# Variants of a minibinder against a Dabb family protein

The target is a Dabb family protein from Algoriphagus.

Target sequence: MAKQKMIHQVYFWLHDVANTKEFLTEAVPMLGRCKTVGKFIAGTPAATADRDVVDHSFQVSCTLFFDSLEDQDIYQSDPLHLEFIEKYSSMWKKVQVYDIAI

Starting binder sequence: SEAHERKLARVIRETIRRAIRRDPAAFNRLNEEDKAIFYRIFYGLLERNMSSVPSEQLEAYAEANEEIFQEYYLMVIEYLLRKRAEAEGAAASR

This is the structural model for those sequences.
């Protein structure tokens, strides 16, 4: 049975945008330290032109690479993932996720 | 959209209610403080799992994944029980 590599892309909108730096630098890096996460990238909206197809309205985005769907399932139960939700879920008002097969 | 966000919240709350109803004994092992934390963690976990599902598919998606979400339900409860036990063990050791 072939492993399905995937990318987990997450966008967060925060209740209070003043928390953006804390969320970027303290909160989402916990996700990157989860056991089965490979490459981890996080950032904020880039200062590109406001085009109709571009959504600059989020505060923080992160991208997690997994070597398999099983590794993403293991990530769901990682204590760091649960601690992240416990500690920081009250900061976000909206989350949008895209899971990408590669 | 606001309509999607409202439906997502409703489906999540219904999913949590069903998970507790399926195994209330597990939930009732938590003290009141940890029950509140359970709602925060489990809600956040479900939100991240379902936020990308189109509005018209949310109920079917939650139903199709009910067994996986029941596994997450027990996992969050076990996480909180272990964390509580560790805190109490540390206090007893001082």

Every structure and every verdict on binding here comes from prediction, not measurement.

Mutant 1. The starting binder, our first working design, receives G44D and Y72R. G44, in helix 3, only grazes target I85 and W92, while Y72, in helix 5, rests against target Q76. The prediction is essentially no change from the working design. D44 meets I85, and R72 keeps the Q76 contact and adds a salt bridge to target D73. Binder E47 and R48 lose contacts, however, which may offset these gains. Neither mutation is kept.

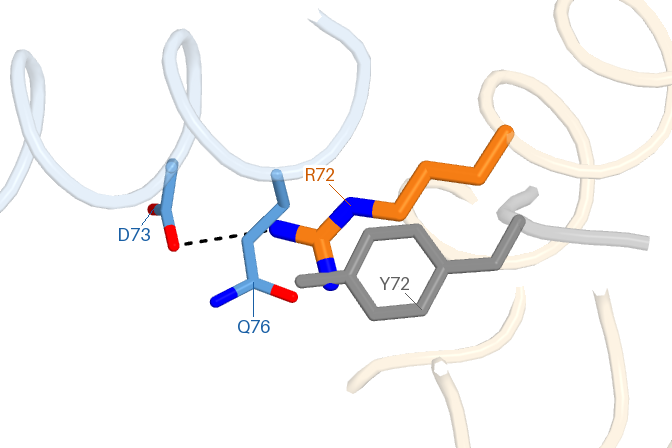
Y72R beside target D73 and Q76, with the old side chain gray, the new one orange and target residues blue. In every panel, a dashed line is a polar contact in that particular model; the text goes by what most predictions agree on, which may be fewer bonds.

Mutant 2. R40K and S51M alter two residues that hydrogen-bond to the target's backbone: R40, in helix 3, at E86, and the loop residue S51 at V95. Against the working design, predicted binding is far weaker. No reliable bound arrangement emerges, so there are no new contacts to inspect, and the loss cannot be assigned to either mutation.

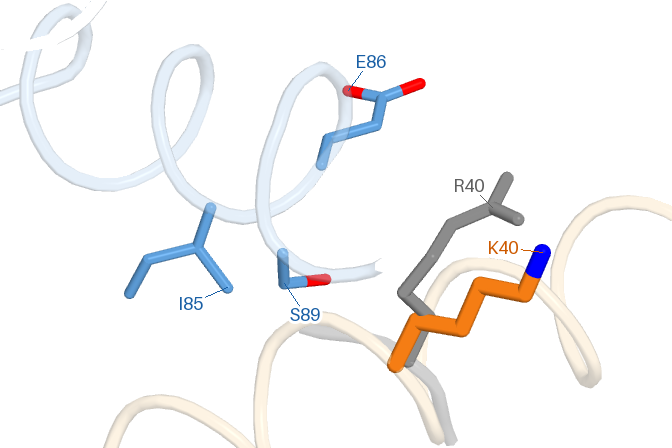
R40K, overlaid on the working design's pose, with target I85, E86 and S89.

Mutant 3. N49H replaces a helix 3 asparagine that hydrogen-bonds to target Q76. The computed consequence is weakened binding, and the binder cannot be placed with confidence. Histidine can also form hydrogen bonds, but its larger, rigid ring may fit poorly where the amide sits.

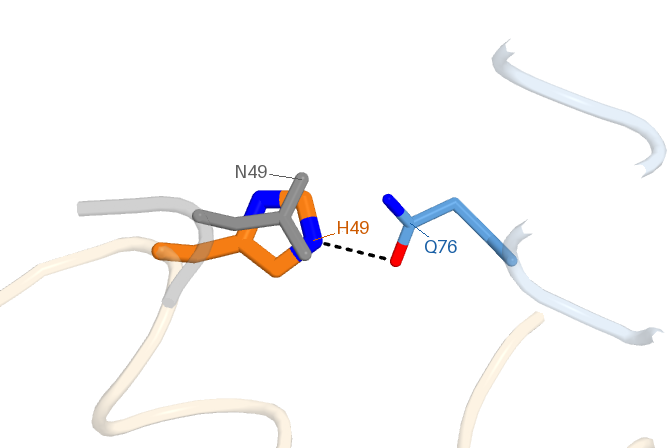
N49H beside target Q76.

Mutant 4. R40V puts a short, branched side chain in place of the arginine that reaches the backbone of target E86. The mutation is expected to leave the binder holding the target much less tightly. The modelled pose is uncertain, but valine has neither the reach nor a side-chain donor for that hydrogen bond, a plausible cause of the loss.

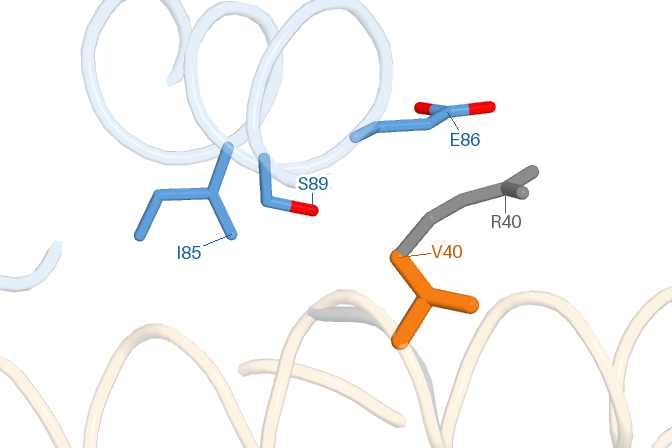
R40V, overlaid on the working design's pose, near target I85, E86 and S89.

Mutant 5. E47L removes a helix 3 glutamate that hydrogen-bonds to target W92 and lies against target V95. The prediction is a large improvement, and this mutant becomes the working design. L47 packs against W92, suggesting that this aromatic and aliphatic patch prefers a nonpolar neighbor to a carboxylate, which is costly to strip of water. Elsewhere, binder E5 and S51 gain contacts with target K93 and K94 respectively, and binder R48 replaces N49 as the hydrogen-bond partner of target Q76.

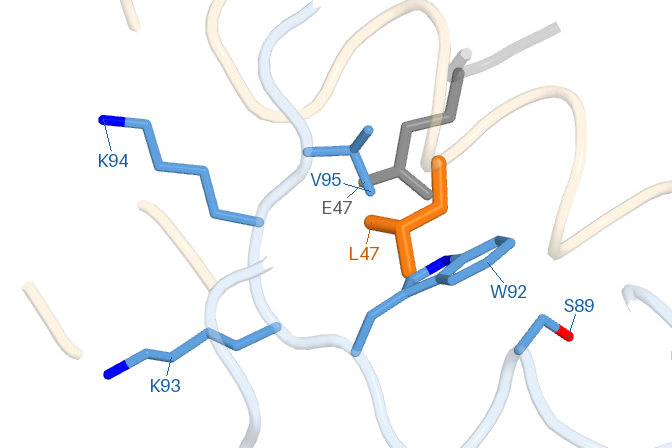
E47L with target S89, W92, K93, K94 and V95.

Mutant 6. S51T adds a methyl group to the loop serine that touches target K94 and bonds to the backbone of target V95. Compared with the working design, modelled binding is far weaker. T51 keeps both interactions, and only the contact between binder E5 and target K93 disappears, so the contacts explain little. A branched side chain may be awkward so close to the target strand.

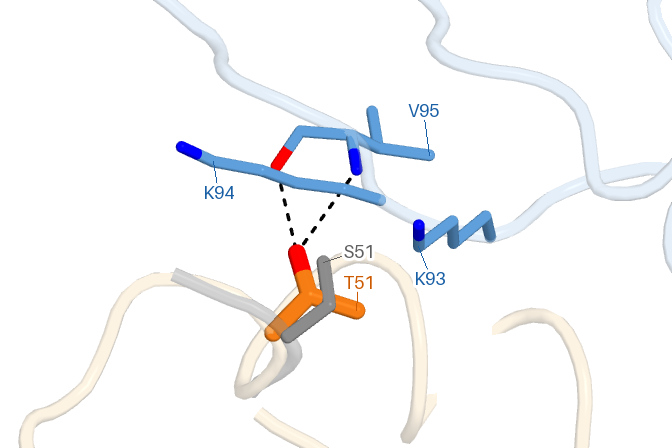
S51T alongside target K93, K94 and V95.

Mutant 7. A60E and M75K introduce two charges. A60, in helix 4, has no lasting contact with the target, whereas M75, in helix 5, leans on target S77. The predicted consequence is greatly weakened binding. E60 still has no steady partner and K75 still meets S77, but the binder shifts, and its L47 loses contact with target W92. That rearrangement may account for the decline, although either mutation could be behind it.

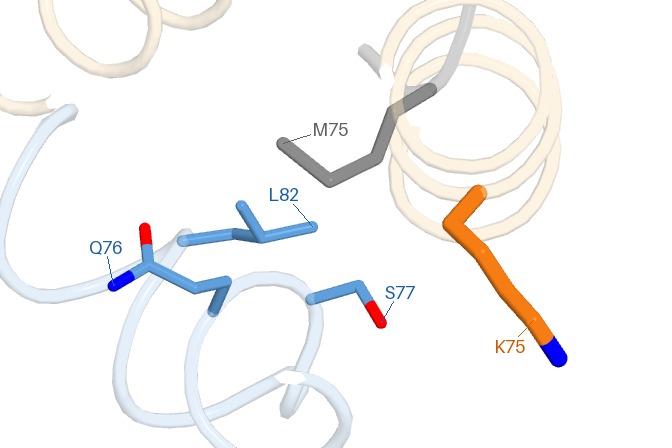
M75K with target Q76, S77 and L82.

Mutant 8. L45I changes a helix 3 residue lying against target I85, and S51I changes the serine that contacts target K94 and V95. Together they are expected to leave the binder less tightly bound. I45 retains the I85 contact. I51 touches K94 and V95, but the hydrogen bond to the V95 backbone is gone. Loss of the serine hydroxyl may contribute, though the pair does not isolate it.

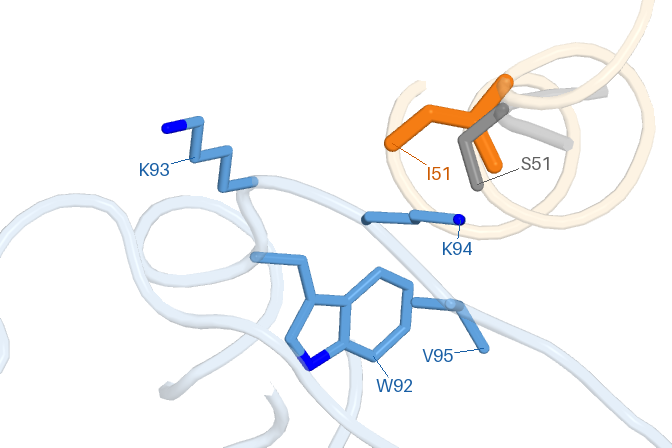
S51I next to target W92, K93, K94 and V95.

Mutant 9. M75F substitutes an aromatic ring for the flexible methionine beside target S77. The prediction is a large regression from the working design. F75 touches target Q76 as well as S77, and binder Y79 gains a hydrogen bond to target E86, while binder E5 leaves target K93. These contacts do not explain the drop, and they show that added contact need not mean a better fit.

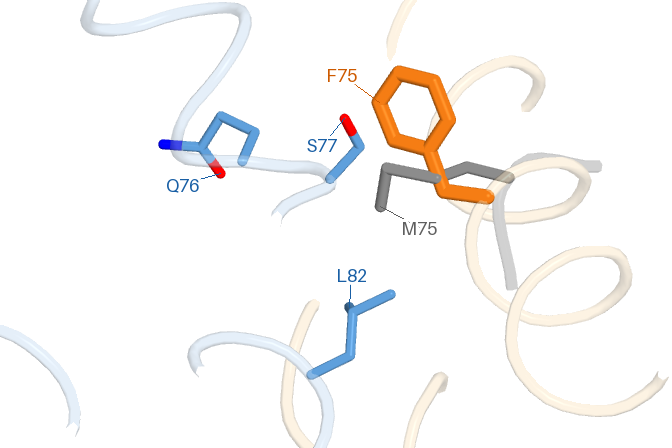
M75F near target Q76, S77 and L82.

Mutant 10. R48K shortens a helix 3 residue that hydrogen-bonds to target Q76 and H81 and rests on target V95. Set against the working design, computed binding is about equivalent. K48 preserves the H81 and V95 interactions but not the bond to Q76, which therefore seems dispensable. The working design still carries only E47L.

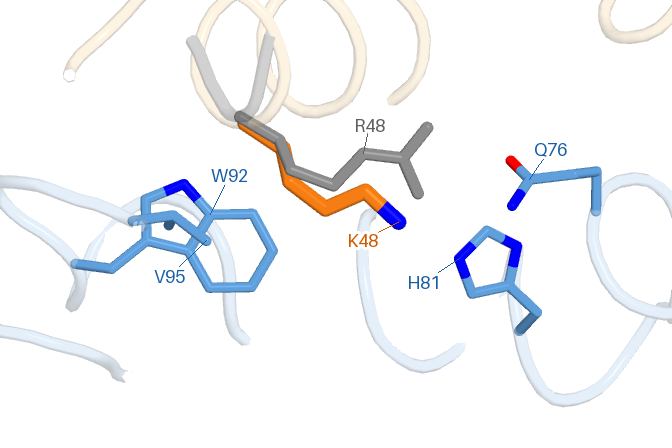
R48K among target Q76, H81, W92 and V95.

Mutant 11. L47Y and R48L change adjacent residues: the leucine against target W92 and the arginine contacting target Q76, H81 and V95. The modelled consequence is greatly strengthened binding, and both mutations enter the working design. Y47 spans W92 and V95, while L48 nestles against those two and target I85. Binder N49 regains its hydrogen bond to Q76, and binder S52 its bond to the backbone of target V97. Fuller coverage of the hydrophobic patch is a likely reason, though this mutant alone cannot divide the credit.

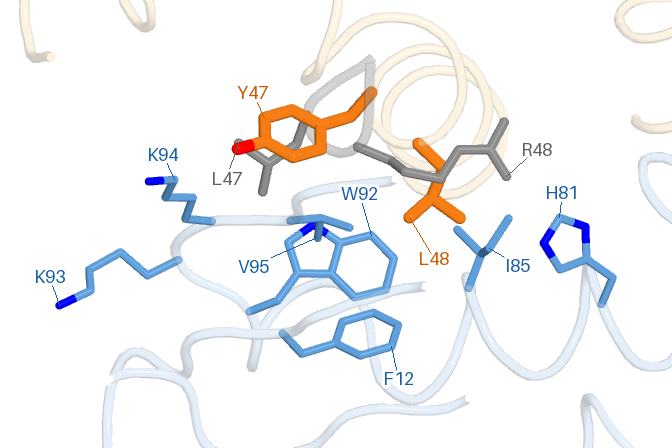
L47Y and R48L with target residues including F12, H81, I85, W92 and V95.

Mutant 12. S52G removes the side chain of a loop serine bonded to target Q96 and the V97 backbone. Y79H changes a helix 5 tyrosine that covers target P79, L82 and E83 and hydrogen-bonds to E86. The pair is predicted to leave the binder far less tightly bound, with no dependable pose. Glycine may loosen the loop, and histidine may cover the target helix less well; either or both could matter.

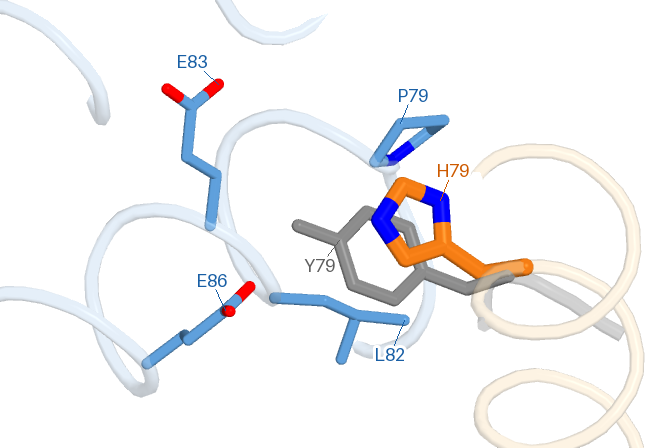
Y79H, overlaid on the working design's pose, with target P79, L82, E83 and E86.

Mutant 13. I37R places a positive charge on helix 3 where isoleucine touches target E86. The prediction is no appreciable change from the working design, which is retained. R37 forms a salt bridge with E86, but binder Y79 and K83 lose their polar interactions with that same glutamate. The arginine appears to displace existing partners, for little net gain.

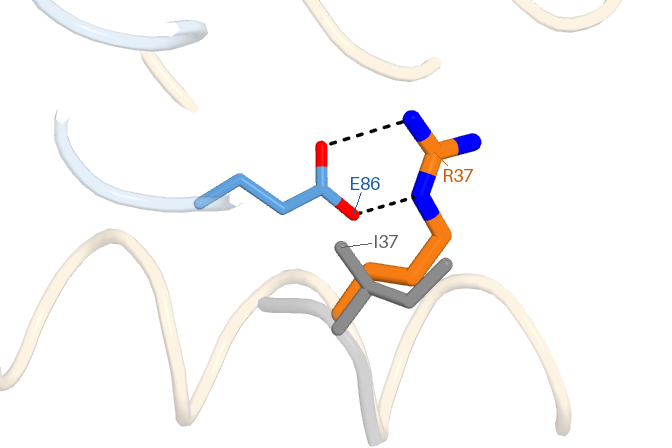
I37R beside target E86.

Mutant 14. I68R alters a helix 5 residue that has no consistent partner on the target. Relative to the working design, predicted binding is about equivalent. R68 only brushes target D73. Binder Y72 gains a hydrogen bond to that aspartate, but binder E71 brings a like charge close to it. These effects may be small or may cancel, and the mutation is not kept.

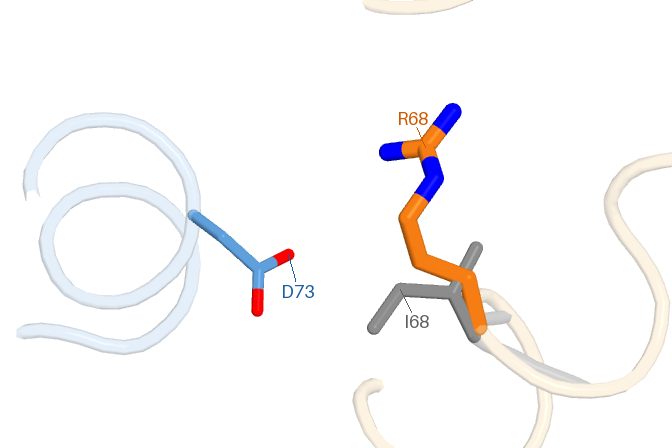
I68R near target D73.

Mutant 15. R40K and Y47L change the arginine bonded to the backbone of target E86 and the tyrosine lying across target W92 and V95. The computed consequence is weakened binding. K40 maintains the backbone hydrogen bond, whereas L47 scarcely reaches W92 and no longer contacts V95. The contacts point to lost packing at position 47 as the likelier cause.

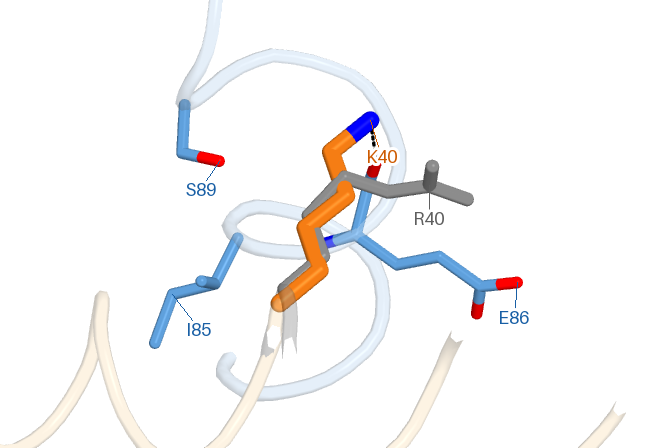
R40K with target I85, E86 and S89.

Mutant 16. R40K now comes alone, again replacing the arginine that bonds to the backbone of target E86. It is expected to leave the binder bound about as tightly, and the working design stands. Lysine supplies the same hydrogen bond, so a long donor seems sufficient in this background. Because mutant 15 differs from this one only by Y47L, its decline can be traced to losing the tyrosine.

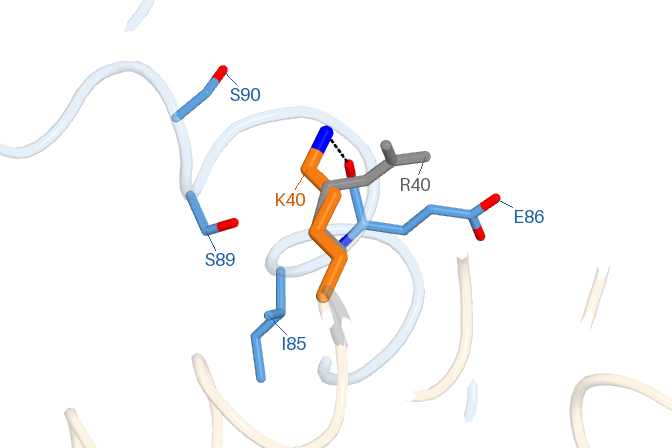
R40K with target I85, E86, S89 and S90.

Mutant 17. L48E and M75K put charges in place of the leucine against target I85, W92 and V95 and the methionine against target S77. The prediction is little change from the working design, and neither is adopted. E48 still packs against I85 and W92 and adds a hydrogen bond to target H81, perhaps compensating for contacts lost by binder R40 and Y47. K75 stays on S77. Comparison with mutant 7 suggests that lysine at 75 is tolerable in some sequence contexts.

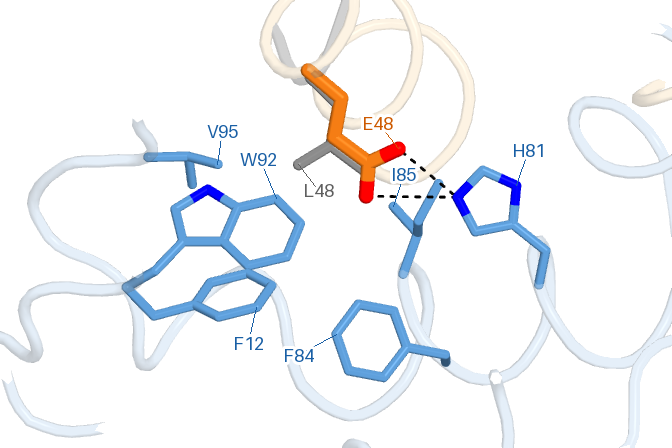
L48E among target F12, H81, F84, I85, W92 and V95.

Mutant 18. I37A trims the isoleucine touching target E86, and Y47Q replaces the ring over target W92 and V95 with an amide. The pair is predicted to loosen binding. A37 hardly reaches E86, and binder R40 loses its backbone bond there. Q47 hydrogen-bonds to W92 but lacks the tyrosine's packing. This fits a preference for a broad nonpolar surface at 47, although I37A may share responsibility.

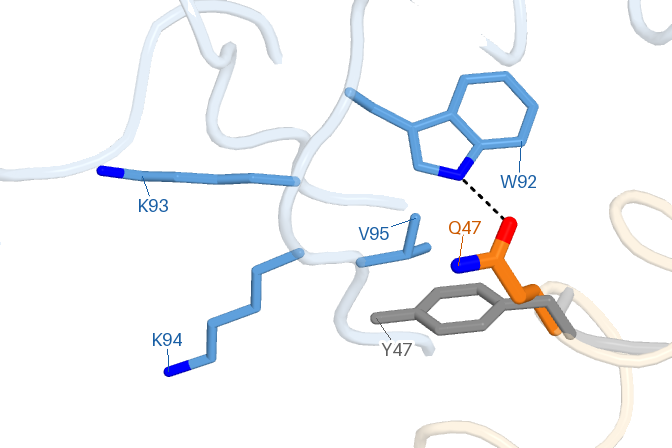
Y47Q with target W92, K93, K94 and V95.

The best design overall is mutant 11, which differs from the start by E47Y and R48L. Its predicted binding is far stronger than that of the starting binder, and its interface is modelled with confidence.

Final binder sequence: SEAHERKLARVIRETIRRAIRRDPAAFNRLNEEDKAIFYRIFYGLLYLNMSSVPSEQLEAYAEANEEIFQEYYLMVIEYLLRKRAEAEGAAASR

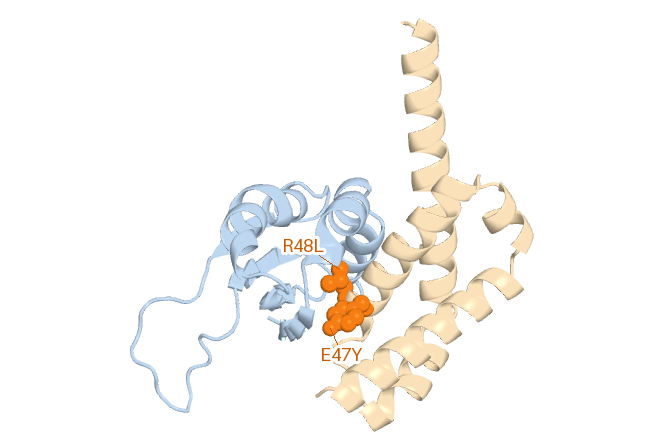
The final complex, with the target pale blue, the binder pale orange and the side chains that differ from the start, Y47 and L48, as orange spheres.

The predictions favor a binder whose helix 3 covers the hydrophobic patch formed by target I85, W92 and V95. Binder position 47 gives the clearest lesson: leucine outperforms glutamate, and tyrosine outperforms leucine when L48 is its neighbor. Position 48 seems more permissive, accepting either a leucine that packs into the patch or a charged side chain that packs there while bonding to target H81.

Around this patch, the predictions favor a long hydrogen-bond donor at binder position 40 for the backbone of target E86, asparagine at 49, and serine at 51 against the target strand. Binder S52 and Y79 also appear worth keeping, although they are changed only as a pair. The substitutions to avoid are valine at 40, histidine at 49, larger residues at 51 and phenylalanine at 75. Extra positive charges near target D73 or E86 bring no predicted gain in these mutants, even when a salt bridge forms.